Student: How does a small protein grip a site that mixes a beta strand, greasy side chains and polar groups that need partners once water is displaced? Our target is a STAS/SEC14 domain-containing protein from Propionibacteriaceae, and the binder is a 74-residue minibinder.

Target sequence: MSFHDLPQEWSALPLTDTTLAVDVVDLFLKDSDRRQNSALLLICDDEGHALQPVVIGDIDWYMTADERVGLFRLFEHLAVPGVVVAVSAGRPIEPEVADRWLQTARAELAKHHVQLFGFYSADLREVWEHRPAA

Starting binder: EEEEIEEEEEFTAENNNKRFILKILKIKGEWRVVLSVVEPVSSPEFRYFKILYSKGKKPKVFLLDLDGKEVKQQ

Predicted starting complex, target first:
Amino acid sequence: MSFHDLPQEWSALPLTDTTLAVDVVDLFLKDSDRRQNSALLLICDDEGHALQPVVIGDIDWYMTADERVGLFRLFEHLAVPGVVVAVSAGRPIEPEVADRWLQTARAELAKHHVQLFGFYSADLREVWEHRPAA
Amino acid sequence: EEEEIEEEEEFTAENNNKRFILKILKIKGEWRVVLSVVEPVSSPEFRYFKILYSKGKKPKVFLLDLDGKEVKQQ
């Protein structure tokens, strides 16, 4: 698949579509990023179209609650409608650990008036969505 | 300028008629990364940011193309 064709096409489509979002997360979290324990903060417009990916590498997924909150200070002065968040590692992050990051993302993004369009995990084999209980 | 800004480094990416500015700041010995967005521009080149935080040290920031390859910023 051509990267040039995919990025142009995906930027016109809403990342609220889980199938598309999985592919976009897979694009921006390379294998080396996953081995490094990287998060993706994919900034979107109010229709869910991707605007700006930000990758944060070398994260300790077991860091304290205060440290997790600190990672979302990136949004302190940023007025954007929403974001897709992904967390990644070389092996699957424990569901309880990923849930802590999901809950932190929900709380902190809400404080900055940023909508969380989706939360994903990735390892070297796949990308999958985390959904809150319906 | 109430807080002393000891260092500043800036990276710019232009996507979808938006310009995103990522700044690395040192304030009172603490390193911080701040992201902002400014007026639309017409640039076809897609870029994104990768950040590596280091305890007590300046964060490393890379400007990447879609292949994940670092590109120069003037």

Tutor: It has to match both shape and hydrogen bonding. All the structures and binding effects we discuss are computed, not measured. We compare each variant with the parent sequence, meaning the best design so far.

Student: What happens on mutating the binder's phenylalanine 46 to tyrosine?

Tutor: The modelled interface holds steady. Either ring at this loop position rests against the target's Trp10, Phe28 and Pro53, and the added hydroxyl finds no steady partner. The parent sequence keeps phenylalanine.

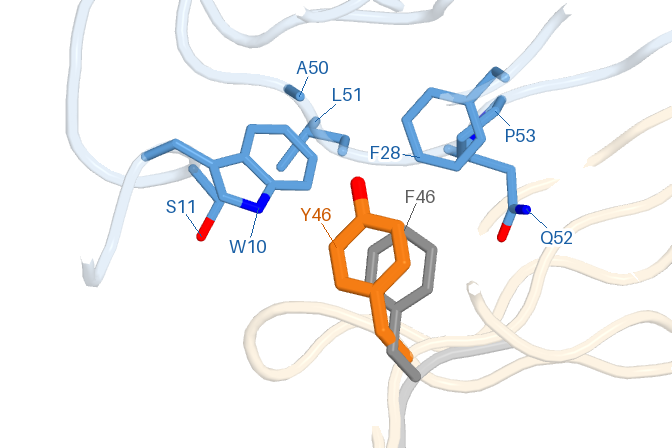
Phenylalanine 46 to tyrosine, with the old side chain gray, the new one orange and target residues, including Trp10, Phe28 and Pro53, blue. Throughout, dashed lines are the polar contacts of just the one model drawn; the discussion ignores those that don't recur across predictions.

Student: And serine 42 to proline?

Tutor: There is no real change, so serine stays. Proline restricts a loop's backbone, but neither residue makes lasting contact with the target.

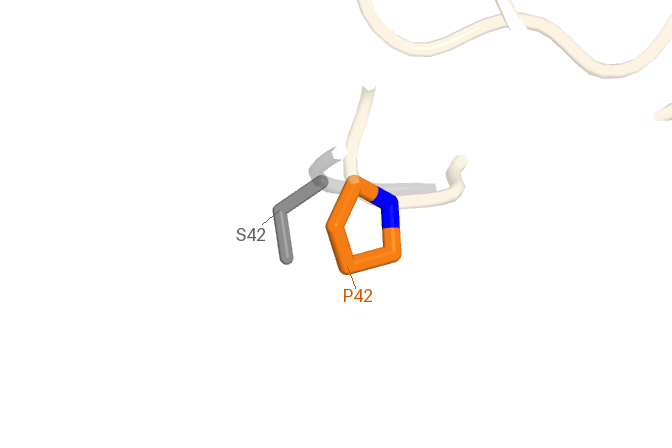
Serine 42 to proline, with no target residue close enough to draw.

Student: What about alanine 13 to serine with arginine 47 to tyrosine?

Tutor: The modelled interface is about the same, and neither is kept. In the binder's first strand, Ser13 turns a marginal contact with target Gln52 into a hydrogen bond. Loop residue 47 bonds to that glutamine through its backbone, whichever side chain it carries.

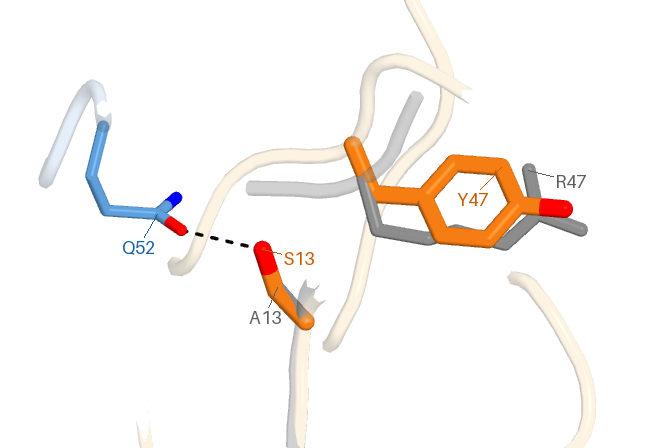
Alanine 13 to serine and arginine 47 to tyrosine, with target Gln52.

Student: How does leucine 35 to asparagine fare?

Tutor: It comes out level with the parent sequence, which stays. Both residues lie against the target's Leu74 and Leu78, suggesting that this third-strand position does not strictly need a hydrocarbon side chain.

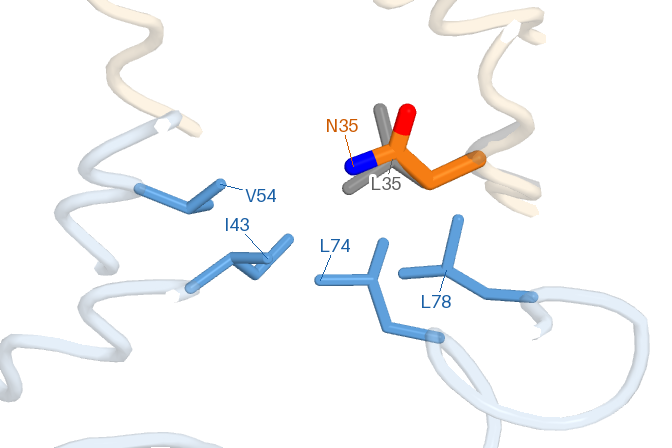
Leucine 35 to asparagine, near target Ile43, Val54, Leu74 and Leu78.

Student: And asparagine 16 to valine?

Tutor: The modelled interface deteriorates sharply. The binder's Asn16 sits in a loop against target Leu51, whereas the variant cannot be placed reliably on the target. The loop may depend on asparagine's polarity or backbone preferences, but there are no dependable new contacts to check that against.

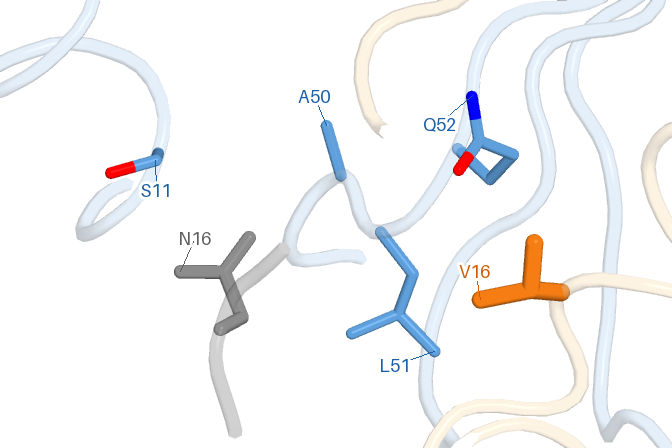
Asparagine 16 to valine, overlaid on the parent's pose near target Ser11, Ala50, Leu51 and Gln52.

Student: What about glutamate 14 to asparagine with arginine 47 to tyrosine?

Tutor: The modelled interface improves greatly, and this variant becomes the parent sequence. Local contacts don't explain it: residue 14, in the first strand, has no steady target contact before or after, and residue 47 keeps its backbone bond to target Gln52. Elsewhere, binder Tyr53 trades the target's Ile56 for Met63 and a backbone bond to Gly57. Tyr47 brings no gain alongside Ser13, but Asn14 is untested alone, so the credit stays with the pair.

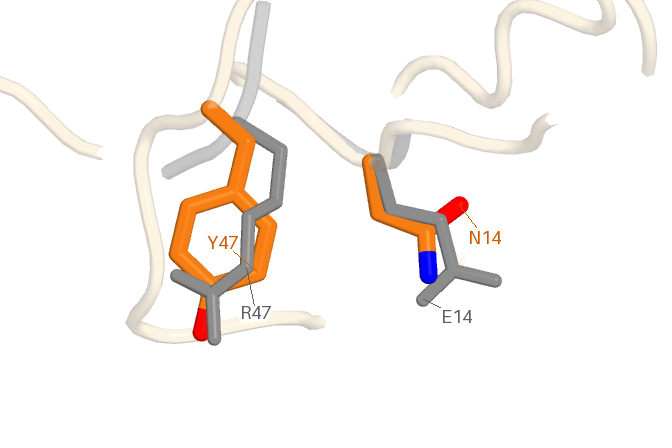
Glutamate 14 to asparagine and arginine 47 to tyrosine, with no target residue in drawing range.

Student: From that parent, what of valine 33 to methionine with valine 37 to leucine?

Tutor: The modelled interface is essentially unchanged, so both third-strand valines stay. Val33 grazes target Leu74, and methionine adds only glancing contacts with the target's Ile56, Leu71 and Arg73. Residue 37 loosens against target Leu78, while binder Leu35 gains a backbone bond to target Leu74. Gains and losses may cancel.

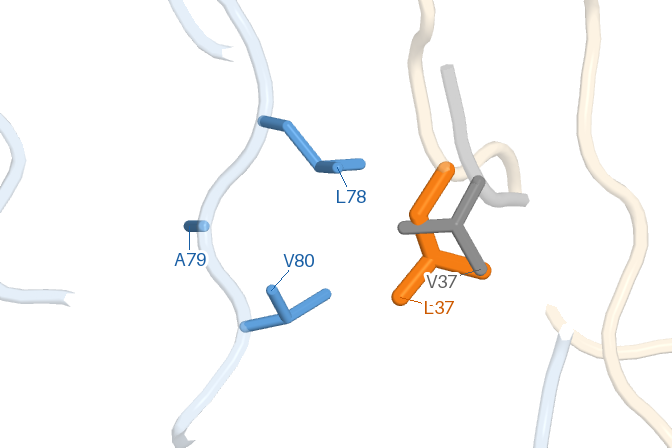
Valine 37 to leucine, beside target Leu78, Ala79 and Val80.

Student: And phenylalanine 46 to methionine with tyrosine 53 to phenylalanine?

Tutor: With this pair the modelled interface deteriorates. Met46 keeps the target's Trp10 and Pro53 but loses Phe28. Loop residue 53 gives up target Met63 and its backbone bond to Gly57, settling against Ile56. Either loss could be responsible.

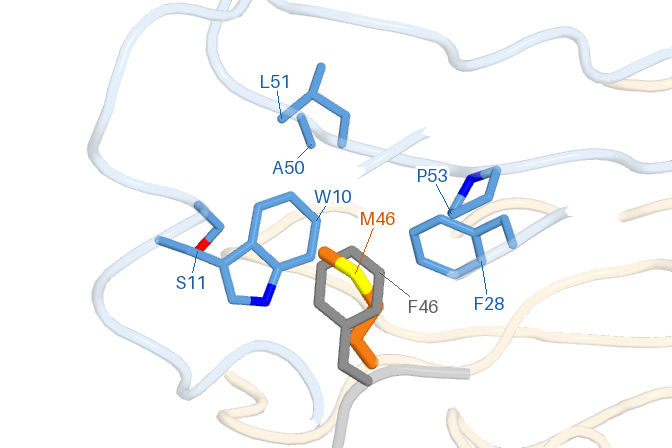
Phenylalanine 46 to methionine, among target Trp10, Phe28 and Pro53.

Student: What does phenylalanine 20 to asparagine do?

Tutor: The modelled interface improves, and Asn20 joins the parent sequence. In the second strand, phenylalanine leans on the target's Ile43, Leu51 and Gln52. Asparagine still touches that glutamine and now hydrogen bonds to it and to the Leu51 backbone. An amide can both donate and accept hydrogen bonds, which probably suits these polar groups better than a ring does. Binder Arg32 also gains a salt bridge to target Glu76, so some benefit may be indirect.

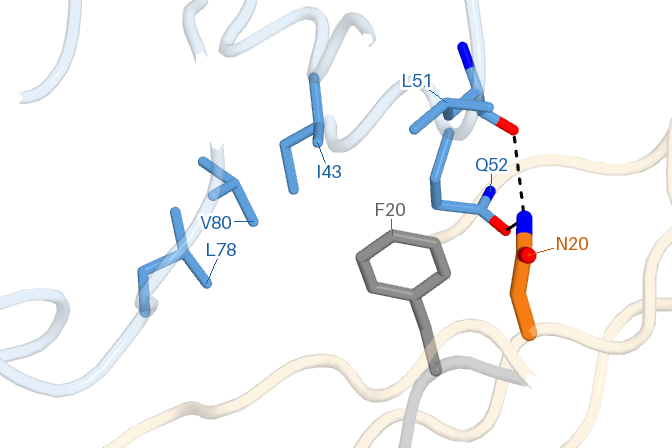
Phenylalanine 20 to asparagine, with target Ile43, Leu51 and Gln52.

Student: How about leucine 22 to isoleucine with phenylalanine 46 to tyrosine?

Tutor: The modelled interface deteriorates markedly. Residue 22, in the second strand, loses its faint contact with target Val54. Tyr46 gains a hydrogen bond to the target's Ser11 but leaves Pro53. Tyrosine alone is neutral in the starting design, which casts suspicion on isoleucine, though the parent sequence now differs.

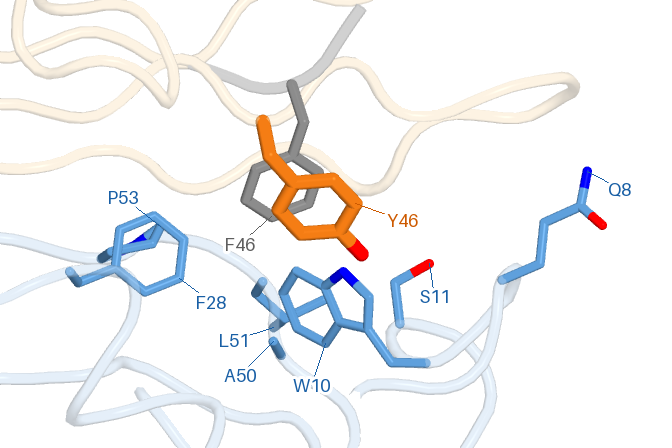
Phenylalanine 46 to tyrosine, near target Trp10, Ser11, Phe28 and Pro53.

Student: And tyrosine 48 to proline?

Tutor: Here the modelled interface deteriorates. Tyr48, in the binder's fourth strand, covers target Phe28, Pro53 and Val55. Proline holds none of them, and the binder sits differently. Losing the aromatic surface probably matters, and proline, lacking a backbone NH, may also disturb the strand.

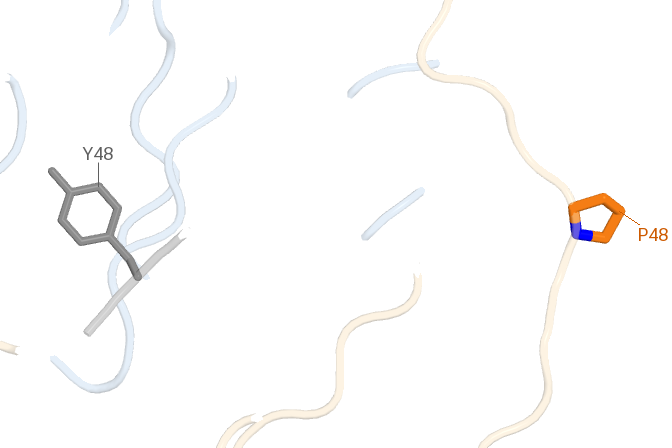
Tyrosine 48 to proline, with the old binder overlaid on the new pose and no target residue near enough to draw.

Student: What follows from asparagine 15 to lysine with lysine 18 to proline?

Tutor: That variant's modelled interface deteriorates. Residue 15 loses its hydrogen bond to target Gln52, and residue 18 no longer rests on target Leu51. Lysine may fit poorly in place of a short amide, or proline may distort the second strand; the pair doesn't separate these effects.

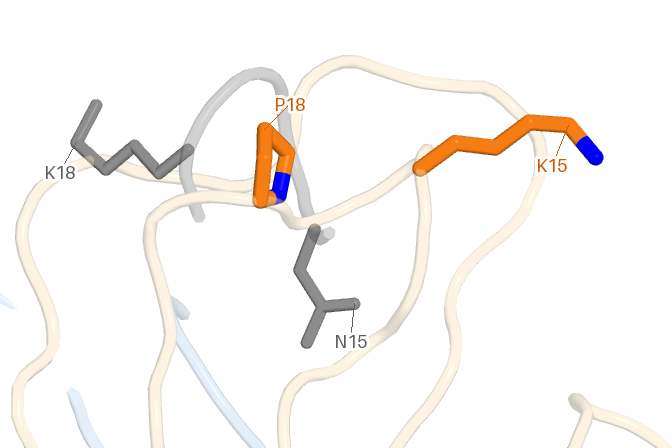
Asparagine 15 to lysine and lysine 18 to proline, with the old binder overlaid on the new pose and no target residue in range.

Student: And asparagine 16 to phenylalanine?

Tutor: The modelled interface deteriorates severely. In this parent, Asn16 hydrogen bonds to target Ser11. The ring instead presses against the target's Trp10, Ser11 and Ala50, while binder Arg32 and Val34 lose contacts elsewhere. Together with the valine result, this suggests that hydrophobic surface cannot replace the small amide.

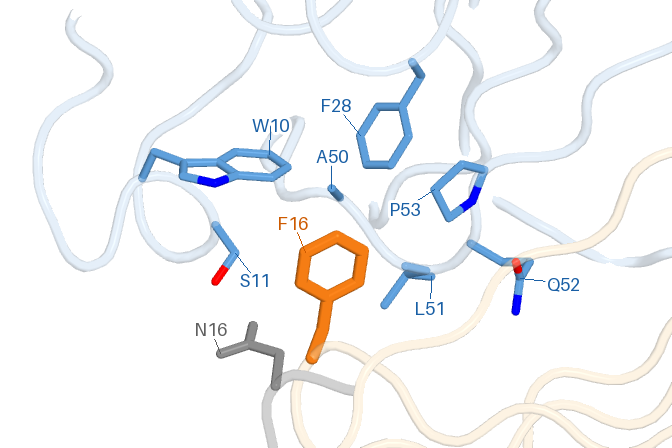
Asparagine 16 to phenylalanine, beside target Trp10, Ser11 and Ala50.

Student: What about leucine 22 to methionine with phenylalanine 49 to methionine?

Tutor: A large deterioration of the modelled interface follows, which the local contacts hardly explain. Met22 meets target Val54 more fully than leucine does, and Met49, in the fourth strand, retains the contact with target Gln52 and the backbone bonds to Pro53 and Val55. Binder Asn20 does lose its hydrogen bond to target Gln52, which may contribute.

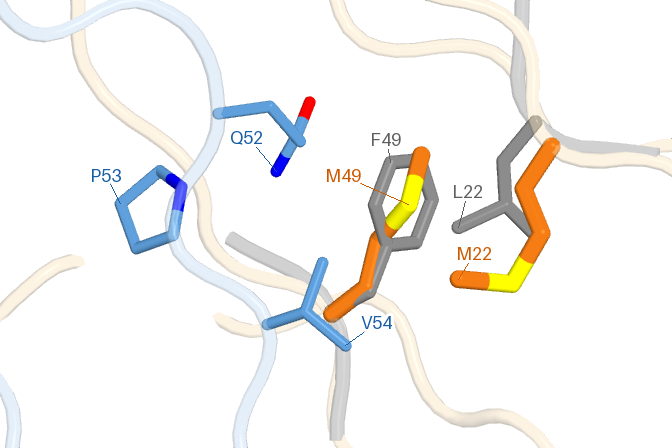
Leucine 22 to methionine and phenylalanine 49 to methionine, with target Gln52, Pro53 and Val54.

Student: And tyrosine 47 to lysine with proline 59 to leucine?

Tutor: The modelled interface deteriorates greatly. Residue 47 loses its backbone bond to target Gln52, although loop residue 59 goes from brushing target Leu74 to lying firmly against it. The lost bond or the loss of proline's rigidity might outweigh that gain.

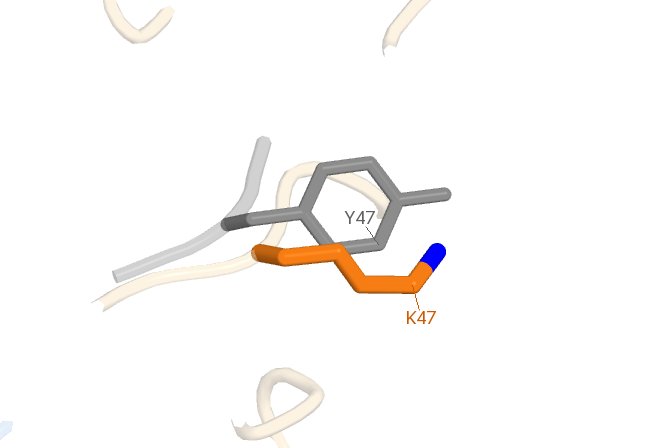
Tyrosine 47 to lysine, with no target residue close enough to show.

Student: What happens with lysine 50 to leucine?

Tutor: The modelled interface deteriorates steeply. From the fourth strand, Lys50 forms a salt bridge with the target's Asp33, hydrogen bonds to its Gln36 and lies along its Val55. The variant has no trustworthy placement. Leucine offers only hydrocarbon, so the missing charged tip is the likely cause.

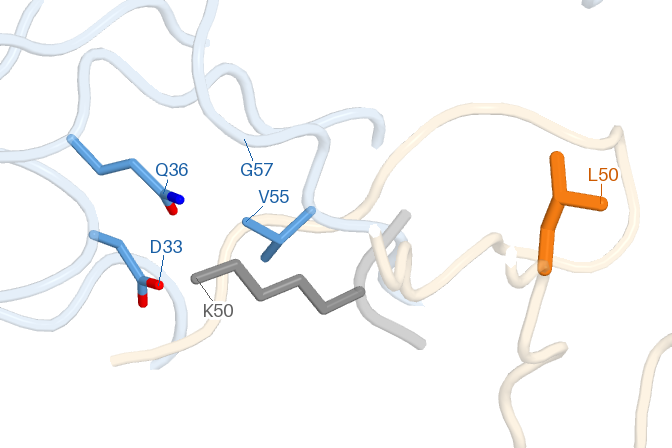
Lysine 50 to leucine, overlaid on the parent's pose near target Asp33, Gln36 and Val55.

Student: How about asparagine 16 to lysine with phenylalanine 46 to methionine?

Tutor: Again the modelled interface deteriorates by a wide margin. Lys16 loses the bond to target Ser11 and finds no replacement. Met46 touches the target's Ala50 and Pro53 but abandons Trp10 and Phe28. Both losses echo earlier variants, though their shares are unknown.

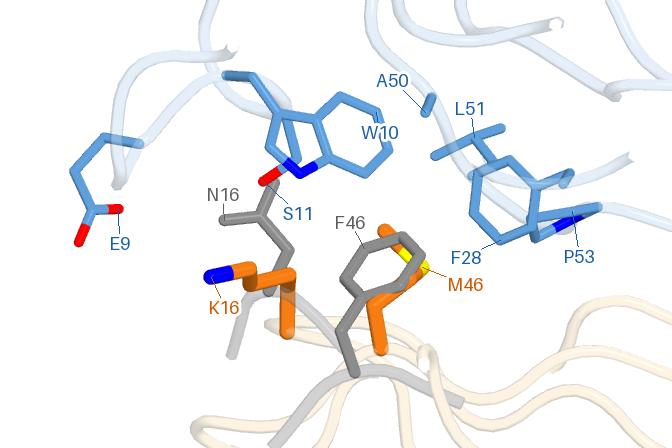
Asparagine 16 to lysine and phenylalanine 46 to methionine, near target Trp10, Ser11, Phe28 and Pro53.

Student: And valine 34 to leucine?

Tutor: The modelled interface deteriorates. Both side chains touch target His77, but nearby binder Arg32 loses contact with the target's Arg73, Leu74 and Glu76. The longer side chain may shift how the third strand sits.

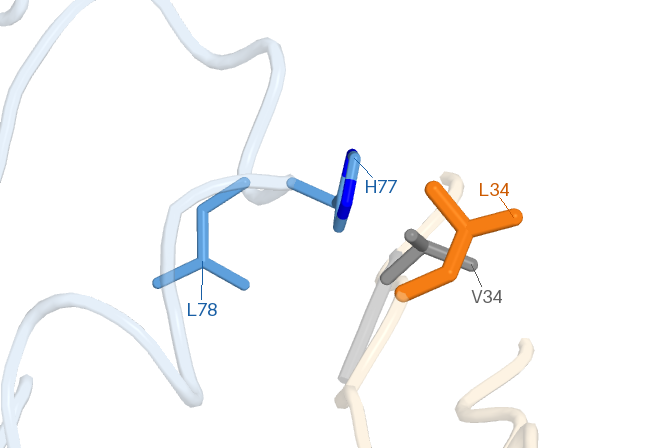
Valine 34 to leucine, beside target His77 and Leu78.

Student: What about glutamate 3 to aspartate with asparagine 15 to valine?

Tutor: With these mutations, the modelled interface deteriorates. Loop residue 3 loses only a fleeting contact with target His77. Valine's side chain cannot replace Asn15's hydrogen bond to target Gln52, and binder Tyr47 loses its backbone bond there too. Those bonds are a plausible cause, though neither mutation is isolated.

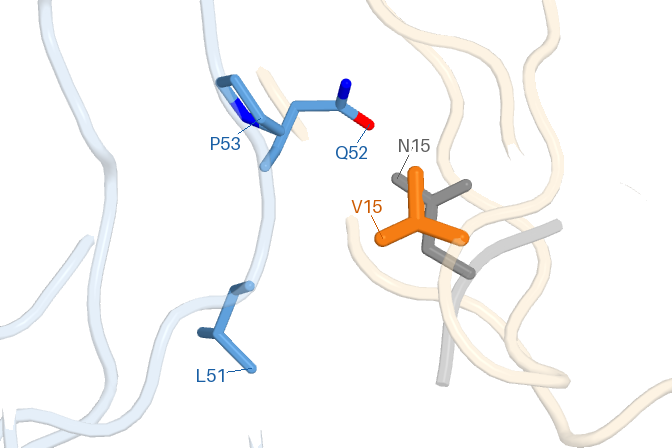
Asparagine 15 to valine, near target Leu51, Gln52 and Pro53.

Student: Which design is best overall?

Tutor: The one carrying glutamate 14 to asparagine, phenylalanine 20 to asparagine and arginine 47 to tyrosine. Its modelled interface improves greatly on the start and is predicted with confidence.

Final binder: EEEEIEEEEEFTANNNNKRNILKILKIKGEWRVVLSVVEPVSSPEFYYFKILYSKGKKPKVFLLDLDGKEVKQQ

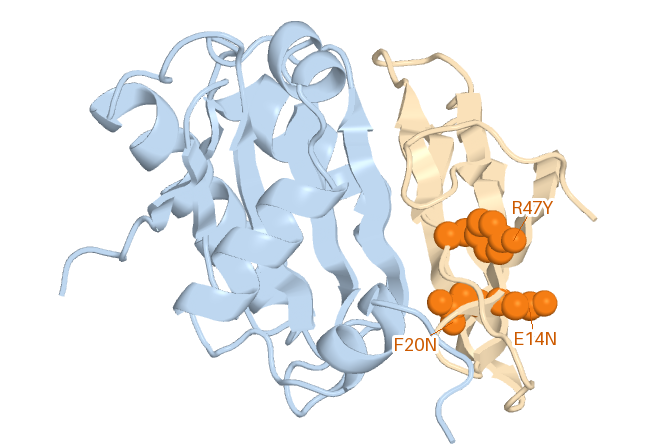
The final complex, with the target pale blue, the binder pale orange and the mutated side chains as orange spheres.

Student: So what does this target want from a binder?

Tutor: The predictions favor a paired strand, with the backbones of binder Phe49 and Ile51 bonded to target Pro53, Val55 and Gly57. Beside it, they favor aromatic rings at binder positions 46 and 48 over the target's Trp10, Phe28 and Pro53, and a lysine at 50 reaching target Asp33 and Gln36.

They also favor small amides at binder positions 15, 16 and 20, serving the target's Gln52, Ser11 and Leu51 backbone. In the third strand, a compact Val34 meets target His77 while binder Arg32 reaches target Glu76. The binder's Asn14 and Tyr47 are favored together, for reasons the contacts leave open.

The predictions argue against hydrophobic replacements at 16 or 50, proline at 48 and leucine at 34. Methionine at 46 or 49 and replacements at 15 or 22 are suspect too, though only from paired mutations. At this site, extra packing alone is a poor guide to predicted binding, especially when it costs a hydrogen bond.